Substitutions in a minibinder against a bacterial DUF3224 protein

The binder covered a stretch of β-sheet on a bacterial DUF3224 domain-containing protein, together with both ends of the target chain. All structures and effects on binding described here were computed, not measured.

Target sequence: MAGKQIGEFSLKFTTLISSPGPAGDVHRQVIWEGTSTGFGTVFTTTTYSGGSKSGTFSETGTAFLDNGGFLHAIGQGTYESTGTHRWHTTGFLQLSDGRRICHEGDIDLAERSWKGKVFEMS

Starting 69-residue binder: SVAEARAILEKKADEKIAEIEAENPETVATYMIVQDDDEENGAYILDAVVIWSENGEAQYAIATAIVKK

Co-folded model of the target and the binder:
């Protein structure tokens, strides 16, 4: 169960790269850009493993804070289908300032969007 | 050692994932191991964080190992 909600994020799909995976499968890499409450402007790269129904992803990103600093993040998550080219996601991020957050969101391919909520992990 | 602690935590994460998937085979779970440096106590703190979703809500479980430097 996620902790206290600390914000929301809203990202747009910019680029998708299909590449060979380490087990001979195909990995999908997506570059997202947008905003997240308390984290300013966010650029994140997700790498998805699995099929159209469900799977996992890794995430690496940078938040460019409104005050001029930046944070890096690394994480892991899951996705599961909620309809045609729509997925619900759950993820965990370790931030470079020591904080841990988790997030829940929805991807809508038609809108090229990934939007959701950010929670404190304690 | 750090390597030994990581191996123990990876096994615990795999066991937790198997438990989650056994309870609901439609559920997908994953994990990562995070390592922090506790300079005050001369130790590394390692956590295995297992993550999955239940009814659209994020769930997680954590196992911890502490390794003296």
């Amino acid at each position: 169960m996620a902790g206290k909600q600390i914000g929301e994020f809203s990202l747009k799909f910019t680029t998708l790269i299909s590449s060979p995976g380490p087990a001979g499968d195909v990995h999908r890499q997506v570059i997202w850009e947008g905003t997240s409450t308390g984290f300013g402007t966010v650029f994140t790269t997700t790498t998805y493993s699995g099929g159209s129904k469900s799977g996992t992803f890794s995430e690496t990103g940078t938040a460019f804070l409104d005050n001029g600093g930046f944070l890096h993040a690394i994480g892991q998550g899951t996705y599961e289908s909620t309809g045609t080219h729509r997925w619900h996601t759950t993820g965990f991020l370790q931030l470079s300032d020591g904080r841990r957050i988790c997030h829940e969101g929805d991807i809508d391919l038609a809108e090229r969007s990934w939007k959701g909520k950010v929670f404190e992990m304690s | 050692s750090v390597a030994e602690a990581r191996a123990i935590l990876e096994k615990k994460a795999d066991e937790k994932i198997a438990e989650i998937e056994a309870e609901n085979p439609e559920t997908v779970a994953t994990y990562m191991i995070v390592q922090d440096d506790d300079e005050e106590n001369g130790a590394y703190i390692l956590d295995a964080v297992v993550i999955w979703s239940e009814n659209g809500e994020a769930q997680y479980a954590i196992a911890t190992a502490i390794v003296k430097k």

Three binder strands faced the sheet. Binder Met32, Val34, Val49 and Ile51 surrounded target Phe92, while binder Asp36 and Asp47 formed salt bridges with target Arg100. This design was the first baseline, and each variant was made from, and compared with, the best binder up to that point.

1. Valine 34 to serine was predicted to weaken binding. This first-strand valine had rested against target Phe92 and Gln94. Serine hydrogen-bonded to Gln94 but no longer reached the aromatic ring, suggesting that the polar bond did not repay the lost nonpolar contact.

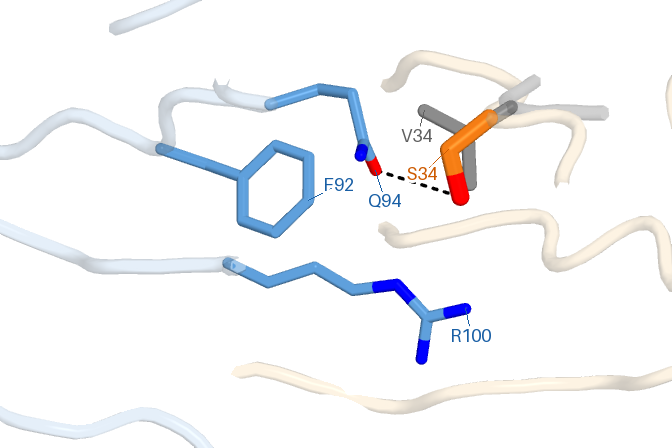
Valine 34 to serine, with the old side chain gray, the new one orange, and target Phe92, Gln94 and Arg100 blue. Here and below, any dashes link polar atoms that lie close in one sampled model; the description keeps to bonds found in a majority of the models.

2. With alanine 58 to arginine, computed binding went down. Arginine, on the third strand, formed a salt bridge with target Glu104. However, alanine's backbone hydrogen bonds to target Met1, Ala2 and Glu104 disappeared, as did its contact with Thr90. Accommodating the long side chain may have displaced the strand.

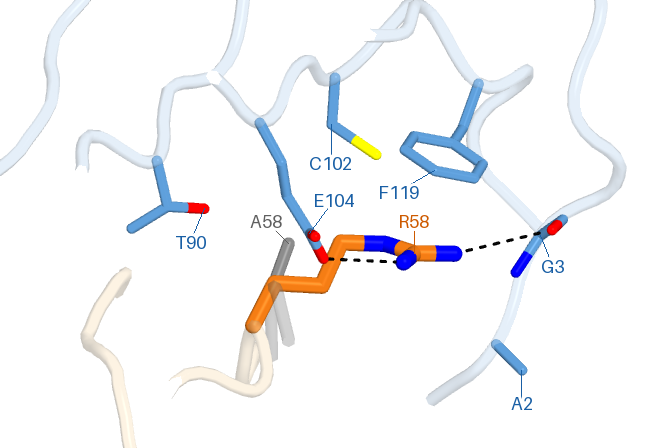
Alanine 58 to arginine beside target Thr90, Cys102, Glu104 and Phe119.

3. Glycine 56 to leucine was predicted to be severely damaging. The backbone of this loop glycine had hydrogen-bonded to target His88. The variant could not be placed reliably on the target, so its contacts offered no explanation.

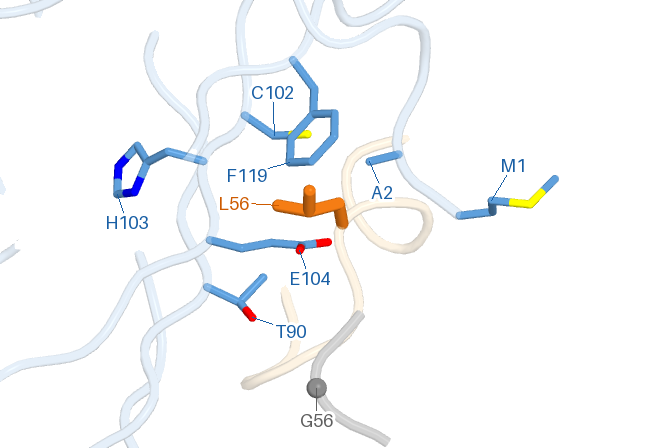
Glycine 56 to leucine, overlaid on the baseline pose, with target Thr90, Cys102 and Glu104.

4. Isoleucine 51 to valine, glycine 56 to leucine and alanine 58 to valine were together predicted to diminish binding sharply. The original residues had contacted a patch including target His88, Thr90 and Phe92, and no dependable arrangement replaced theirs. Leucine 56 alone had been enough for such a loss, leaving the valines' effects unknown.

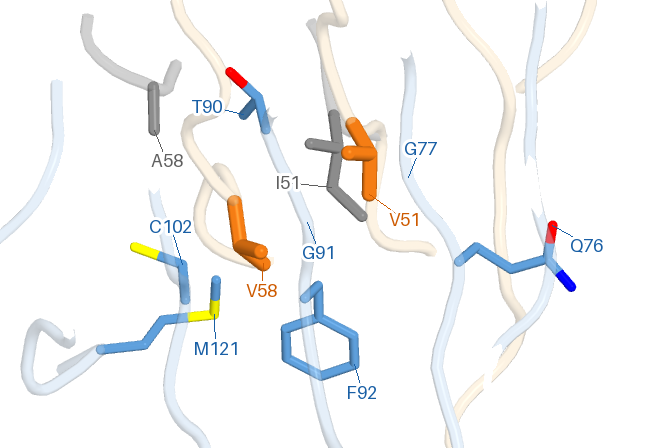
Alanine 58 to valine and isoleucine 51 to valine, overlaid on the baseline pose, near target Thr90, Phe92 and Cys102.

5. A variant combining methionine 32 to arginine, valine 34 to aspartate and isoleucine 51 to leucine was predicted to bind far more weakly. All three positions had touched target Phe92. Placing charges around that ring was plausibly costly, although the variant's placement was too uncertain to confirm this.

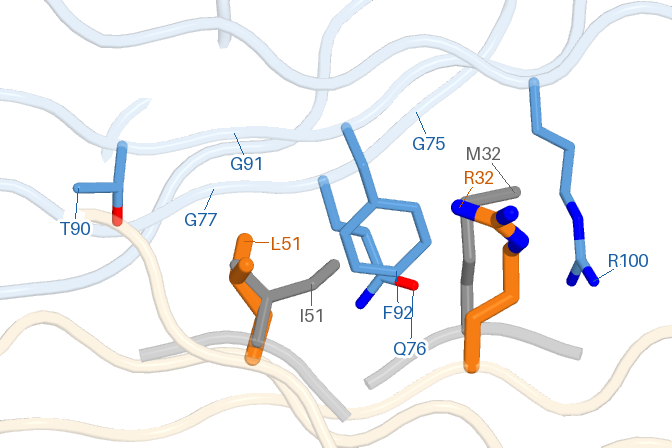
Isoleucine 51 to leucine and methionine 32 to arginine near target Gln76 and Phe92.

6. Computed binding fell steeply with glutamate 26 to leucine, alanine 58 to lysine and glutamine 59 to aspartate. Binder Glu26 had made no stable contact from its loop, whereas Ala58 and Gln59 had held the target's amino terminus. Disturbance of the third strand was one possible cause, but no trustworthy complex emerged.

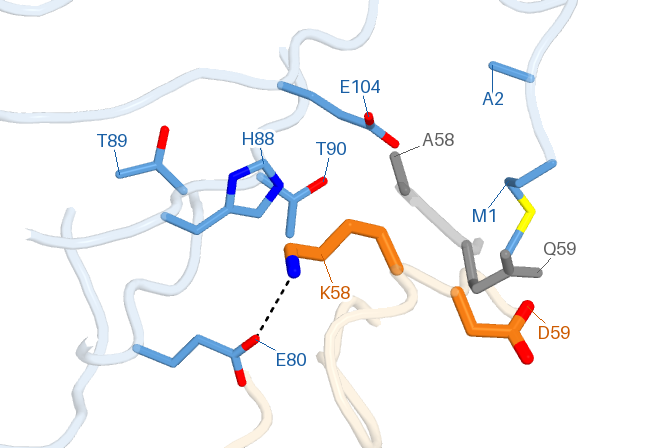
Alanine 58 to lysine and glutamine 59 to aspartate with target Met1, Ala2 and Glu104.

7. Alanine 29 to valine, threonine 30 to arginine and alanine 58 to valine were predicted to weaken binding greatly. Binder Ala29 had only grazed the target, while Thr30 had lain against target Thr56, Gln76, Gly77 and Thr78. Arginine may have been too large there, though without a reliable structure no single substitution could be blamed.

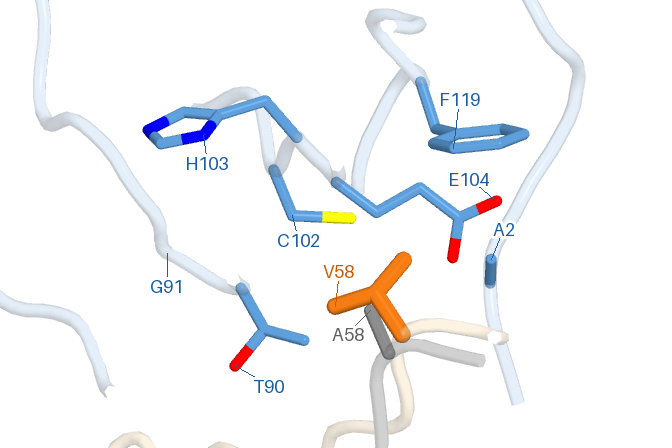
Alanine 58 to valine near target Thr90, Cys102 and Glu104.

8. Valine 49 to isoleucine, glutamate 57 to lysine and alanine 58 to valine were predicted to strengthen binding. On the second strand, Ile49 kept target Phe92 and exchanged Met121 for Arg100. Binder Val58 added target Cys102 and retained the backbone bond to Glu104, though not those to Met1 and Ala2. Binder Lys57 only brushed target Glu104 but removed a like charge near it. Fuller packing and reduced repulsion may both have helped, and all three substitutions entered the baseline.

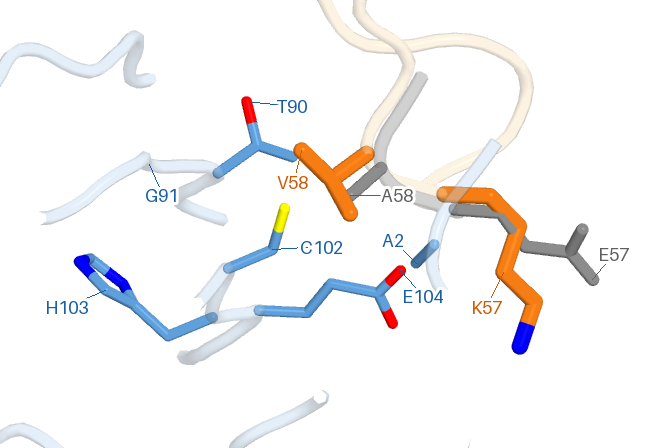
Alanine 58 to valine and glutamate 57 to lysine beside target Thr90, Cys102 and Glu104.

9. With valine 28 to proline, threonine 30 to glycine and isoleucine 51 to valine, computed binding went up. In the loop, Val28 had touched target Gly55, whereas proline also reached Ser54, Thr78 and Glu80. Glycine gave up threonine's packing and its hydrogen bond to target Gln76, while Val51 gained Gln76 and kept Gly91 and Phe92. A stiffer loop and smaller strand residues perhaps fitted the sheet better. All three were carried forward.

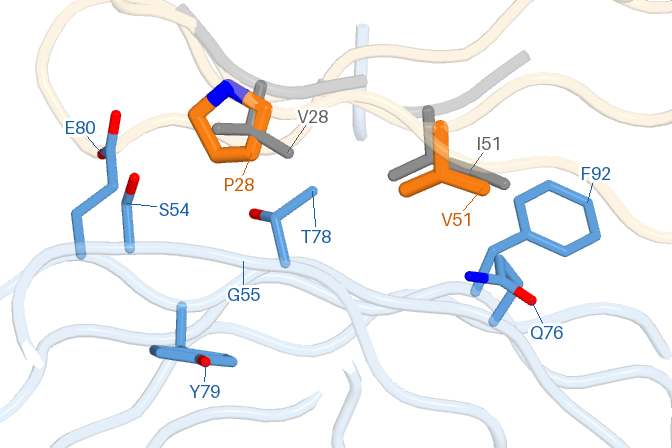
Valine 28 to proline and isoleucine 51 to valine with target Ser54, Thr78, Glu80 and Phe92.

10. Glycine 30 to threonine, lysine 57 to glutamate and valine 58 to leucine were predicted to diminish binding. Threonine recovered its bond to target Gln76 and leucine kept valine's partners, but binder Val51 lost target Gly91. Added bulk or the returning negative charge near target Glu104 may have outweighed the regained bond.

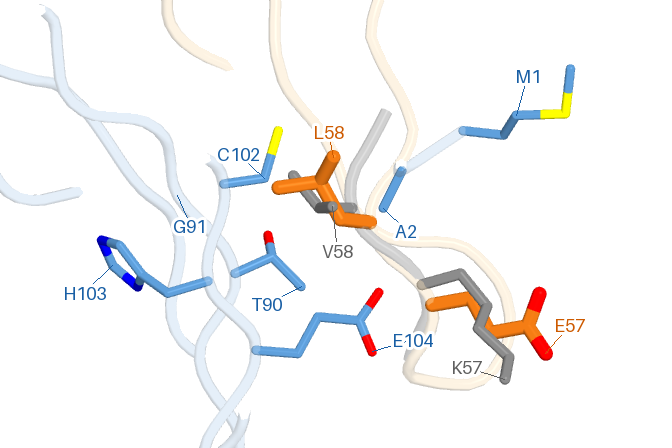
Valine 58 to leucine and lysine 57 to glutamate near target Thr90, Cys102 and Glu104.

11. Reverting proline 28 to valine, glycine 30 to threonine and valine 58 to alanine was predicted to be damaging. Position 28 lost target Ser54 and Glu80, and position 58 lost target Thr90, Gly91 and Cys102. Threonine's renewed contact with the sheet apparently did not compensate.

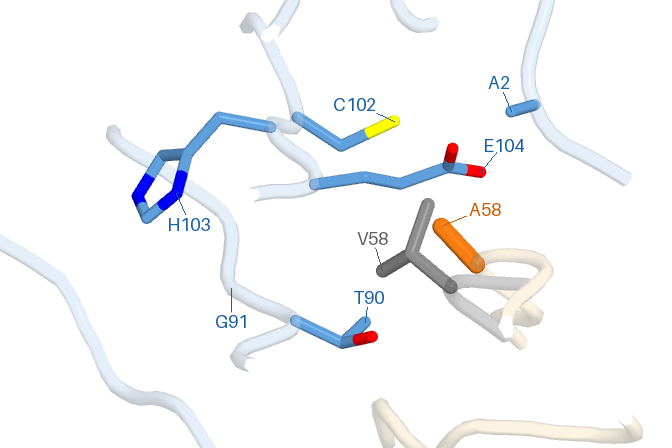
Valine 58 to alanine beside target Thr90, Gly91 and Cys102.

12. Proline 28 to asparagine gave a variant predicted to bind more weakly. Asparagine hydrogen-bonded to target Ser54 and the Gly55 backbone but lost proline's contacts with Thr78 and Glu80. This isolated change suggested that the ring's packing or rigidity was worth more than the new polar bonds.

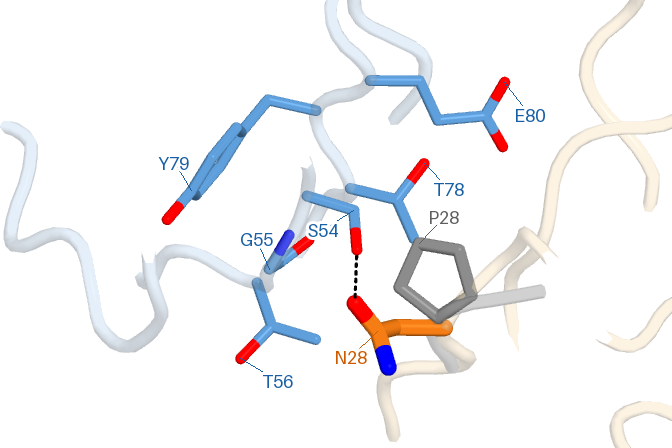
Proline 28 to asparagine with target Ser54, Gly55, Thr78 and Glu80.

13. Methionine 32 to proline, serine 53 to glutamate and valine 58 to proline sent computed binding far down. The replaced residues, one on each strand, had contacted target residues including Phe92, Thr90 and Glu104, and the variant found no credible placement. Proline lacks an amide hydrogen and generally suits strands poorly, making backbone disruption a likely contributor.

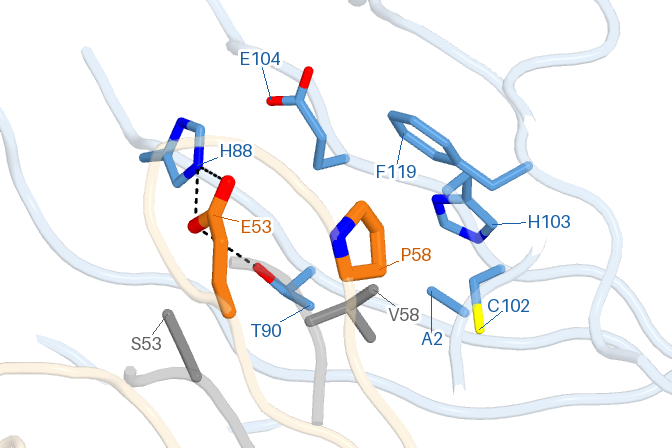
Valine 58 to proline and serine 53 to glutamate near target His88, Thr90 and Glu104.

14. Aspartate 47 to tryptophan was predicted to weaken binding. Tryptophan lay against target Arg100, replacing the salt bridge from the binder's second strand. Charge pairing appeared to suit this arginine better than a large aromatic surface did.

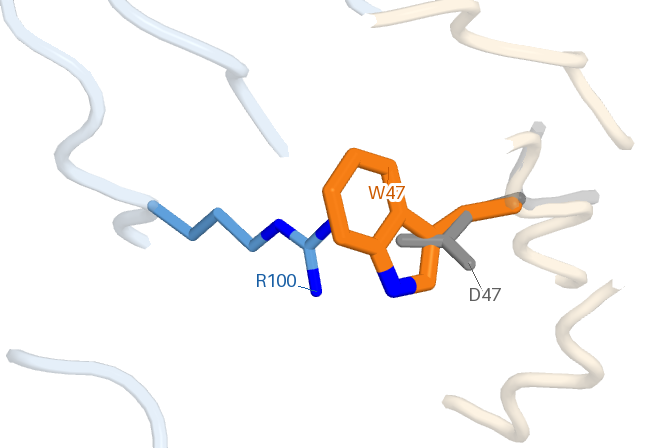
Aspartate 47 to tryptophan beside target Arg100.

15. Computed binding dropped with methionine 32 to arginine, aspartate 47 to tyrosine and lysine 57 to arginine. Binder Arg32 bonded to the backbone of target Gly75 but lost Gln76 and Phe92, and tyrosine touched target Arg100 without pairing with its charge. A new salt bridge from binder Arg57 to target Glu104 seemed insufficient to offset these losses.

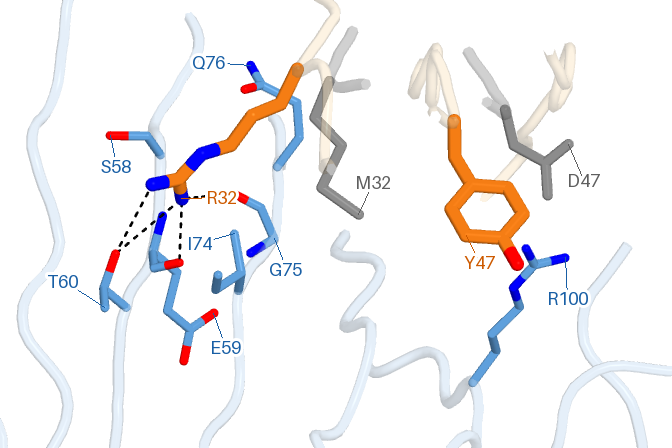
Methionine 32 to arginine and aspartate 47 to tyrosine with target Ile74, Gly75 and Arg100.

16. Alanine 29 to leucine was predicted to be strongly damaging. Either residue only skimmed target Thr56 and Thr78. Elsewhere, binder Pro28 lost target Thr78 and Glu80, and binder Ser53 lost target Thr90, although other contacts formed. The loop may have shifted, but the contacts did not explain the size of the loss.

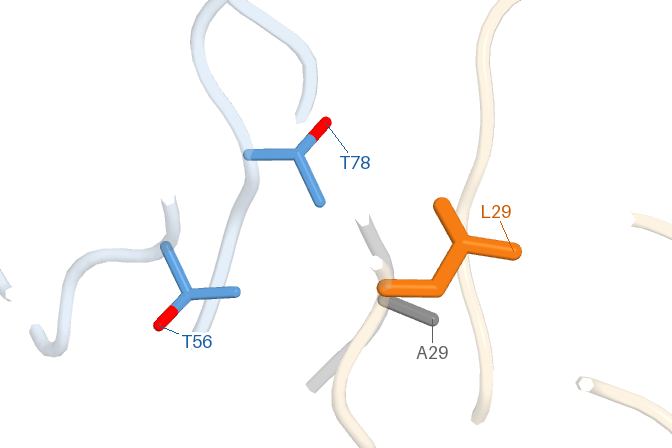
Alanine 29 to leucine near target Thr56 and Thr78.

17. Aspartate 36 to isoleucine was predicted to boost binding. In the baseline, this first-strand aspartate no longer held its original salt bridge with target Arg100. Isoleucine made only glancing contact with that arginine, while binder Ile62 gained target Met121. The benefit may have been indirect, since β-branched residues favor strands. The substitution joined the baseline.

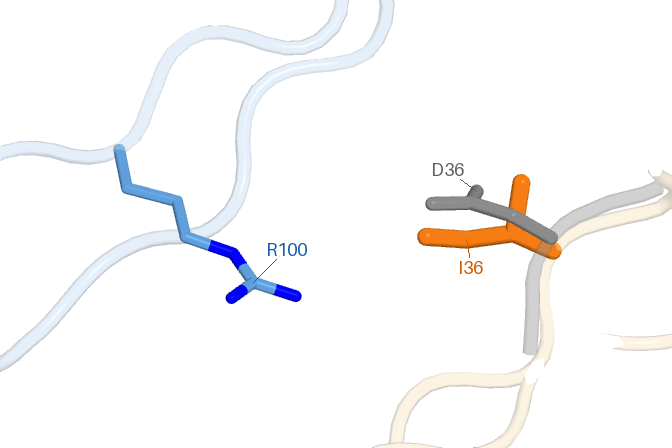
Aspartate 36 to isoleucine beside target Arg100.

18. Glycine 56 to leucine was predicted to be tolerated, leaving binding about unchanged, and was not kept. Leucine preserved the backbone bond to target His88 and leaned against His88 and Glu80, while binder Pro28 lost target Glu80 and binder Ile62 lost target Met121. The contrast with variant 3 suggested that its effect depended on the surrounding binder sequence.

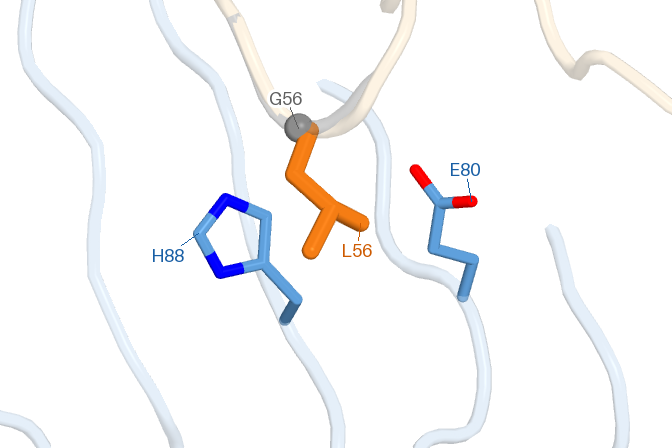
Glycine 56 to leucine with target Glu80 and His88.

19. Valine 34 to tyrosine, serine 53 to asparagine and tyrosine 60 to phenylalanine were predicted to diminish binding. Binder Tyr34 added target Ile74, and Asn53 bonded to target Glu80. Phenylalanine, however, lacked Tyr60's hydrogen bonds to the backbones of target Met1 and Ser122, along with its Phe92 and Cys102 contacts. The missing hydroxyl was a plausible cause, though never tested alone.

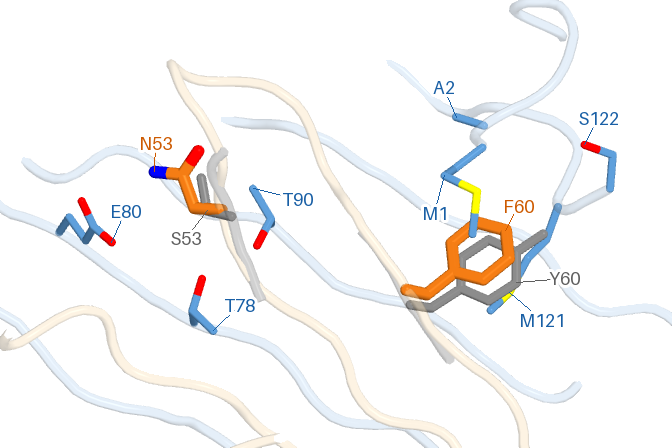
Tyrosine 60 to phenylalanine and serine 53 to asparagine near target Met1, Glu80 and Ser122.

The best design was variant 17, predicted to bind far more tightly than the start. It carried Pro28, Gly30, Ile36, Ile49, Val51, Lys57 and Val58.

Final sequence: SVAEARAILEKKADEKIAEIEAENPETPAGYMIVQIDDEENGAYILDAIVVWSENGKVQYAIATAIVKK

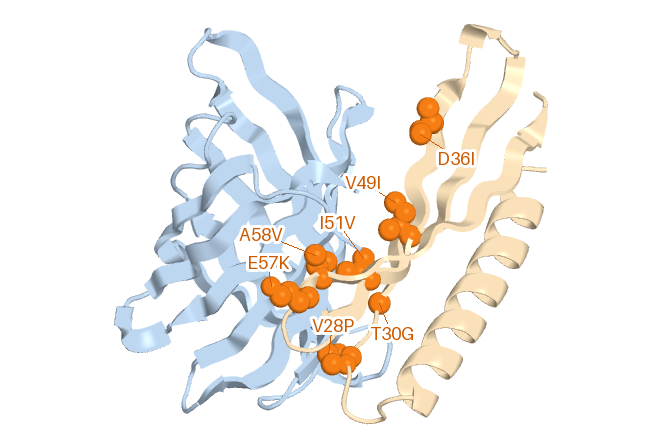
The final complex, with the target pale blue, the binder pale orange and the side chains that differ from the start as orange spheres.

The predictions favored a nonpolar center, with binder Met32, Ile49 and Val51 around target Phe92, binder Val34 against target Gln94, and a compact Val58 over target Thr90 and Cys102. At the edge, they favored proline at binder position 28 against target Ser54, Gly55, Thr78 and Glu80. Isoleucine was preferred to an unpaired aspartate at 36. Binder Gly30, Ile49, Val51, Lys57 and Val58 were favored only within groups of substitutions, so their separate contributions remained uncertain.

The favored polar contacts were the salt bridge from binder Asp47 to target Arg100, backbone bonds from binder positions 56 and 58 to target His88 and Glu104, and probably the bonds from binder Tyr60 to both target termini. The predictions argued against charges around target Phe92, prolines within the binder's strands, long basic residues at 58, leucine at 29, and trading packing for hydrogen bonds at 28 or 34.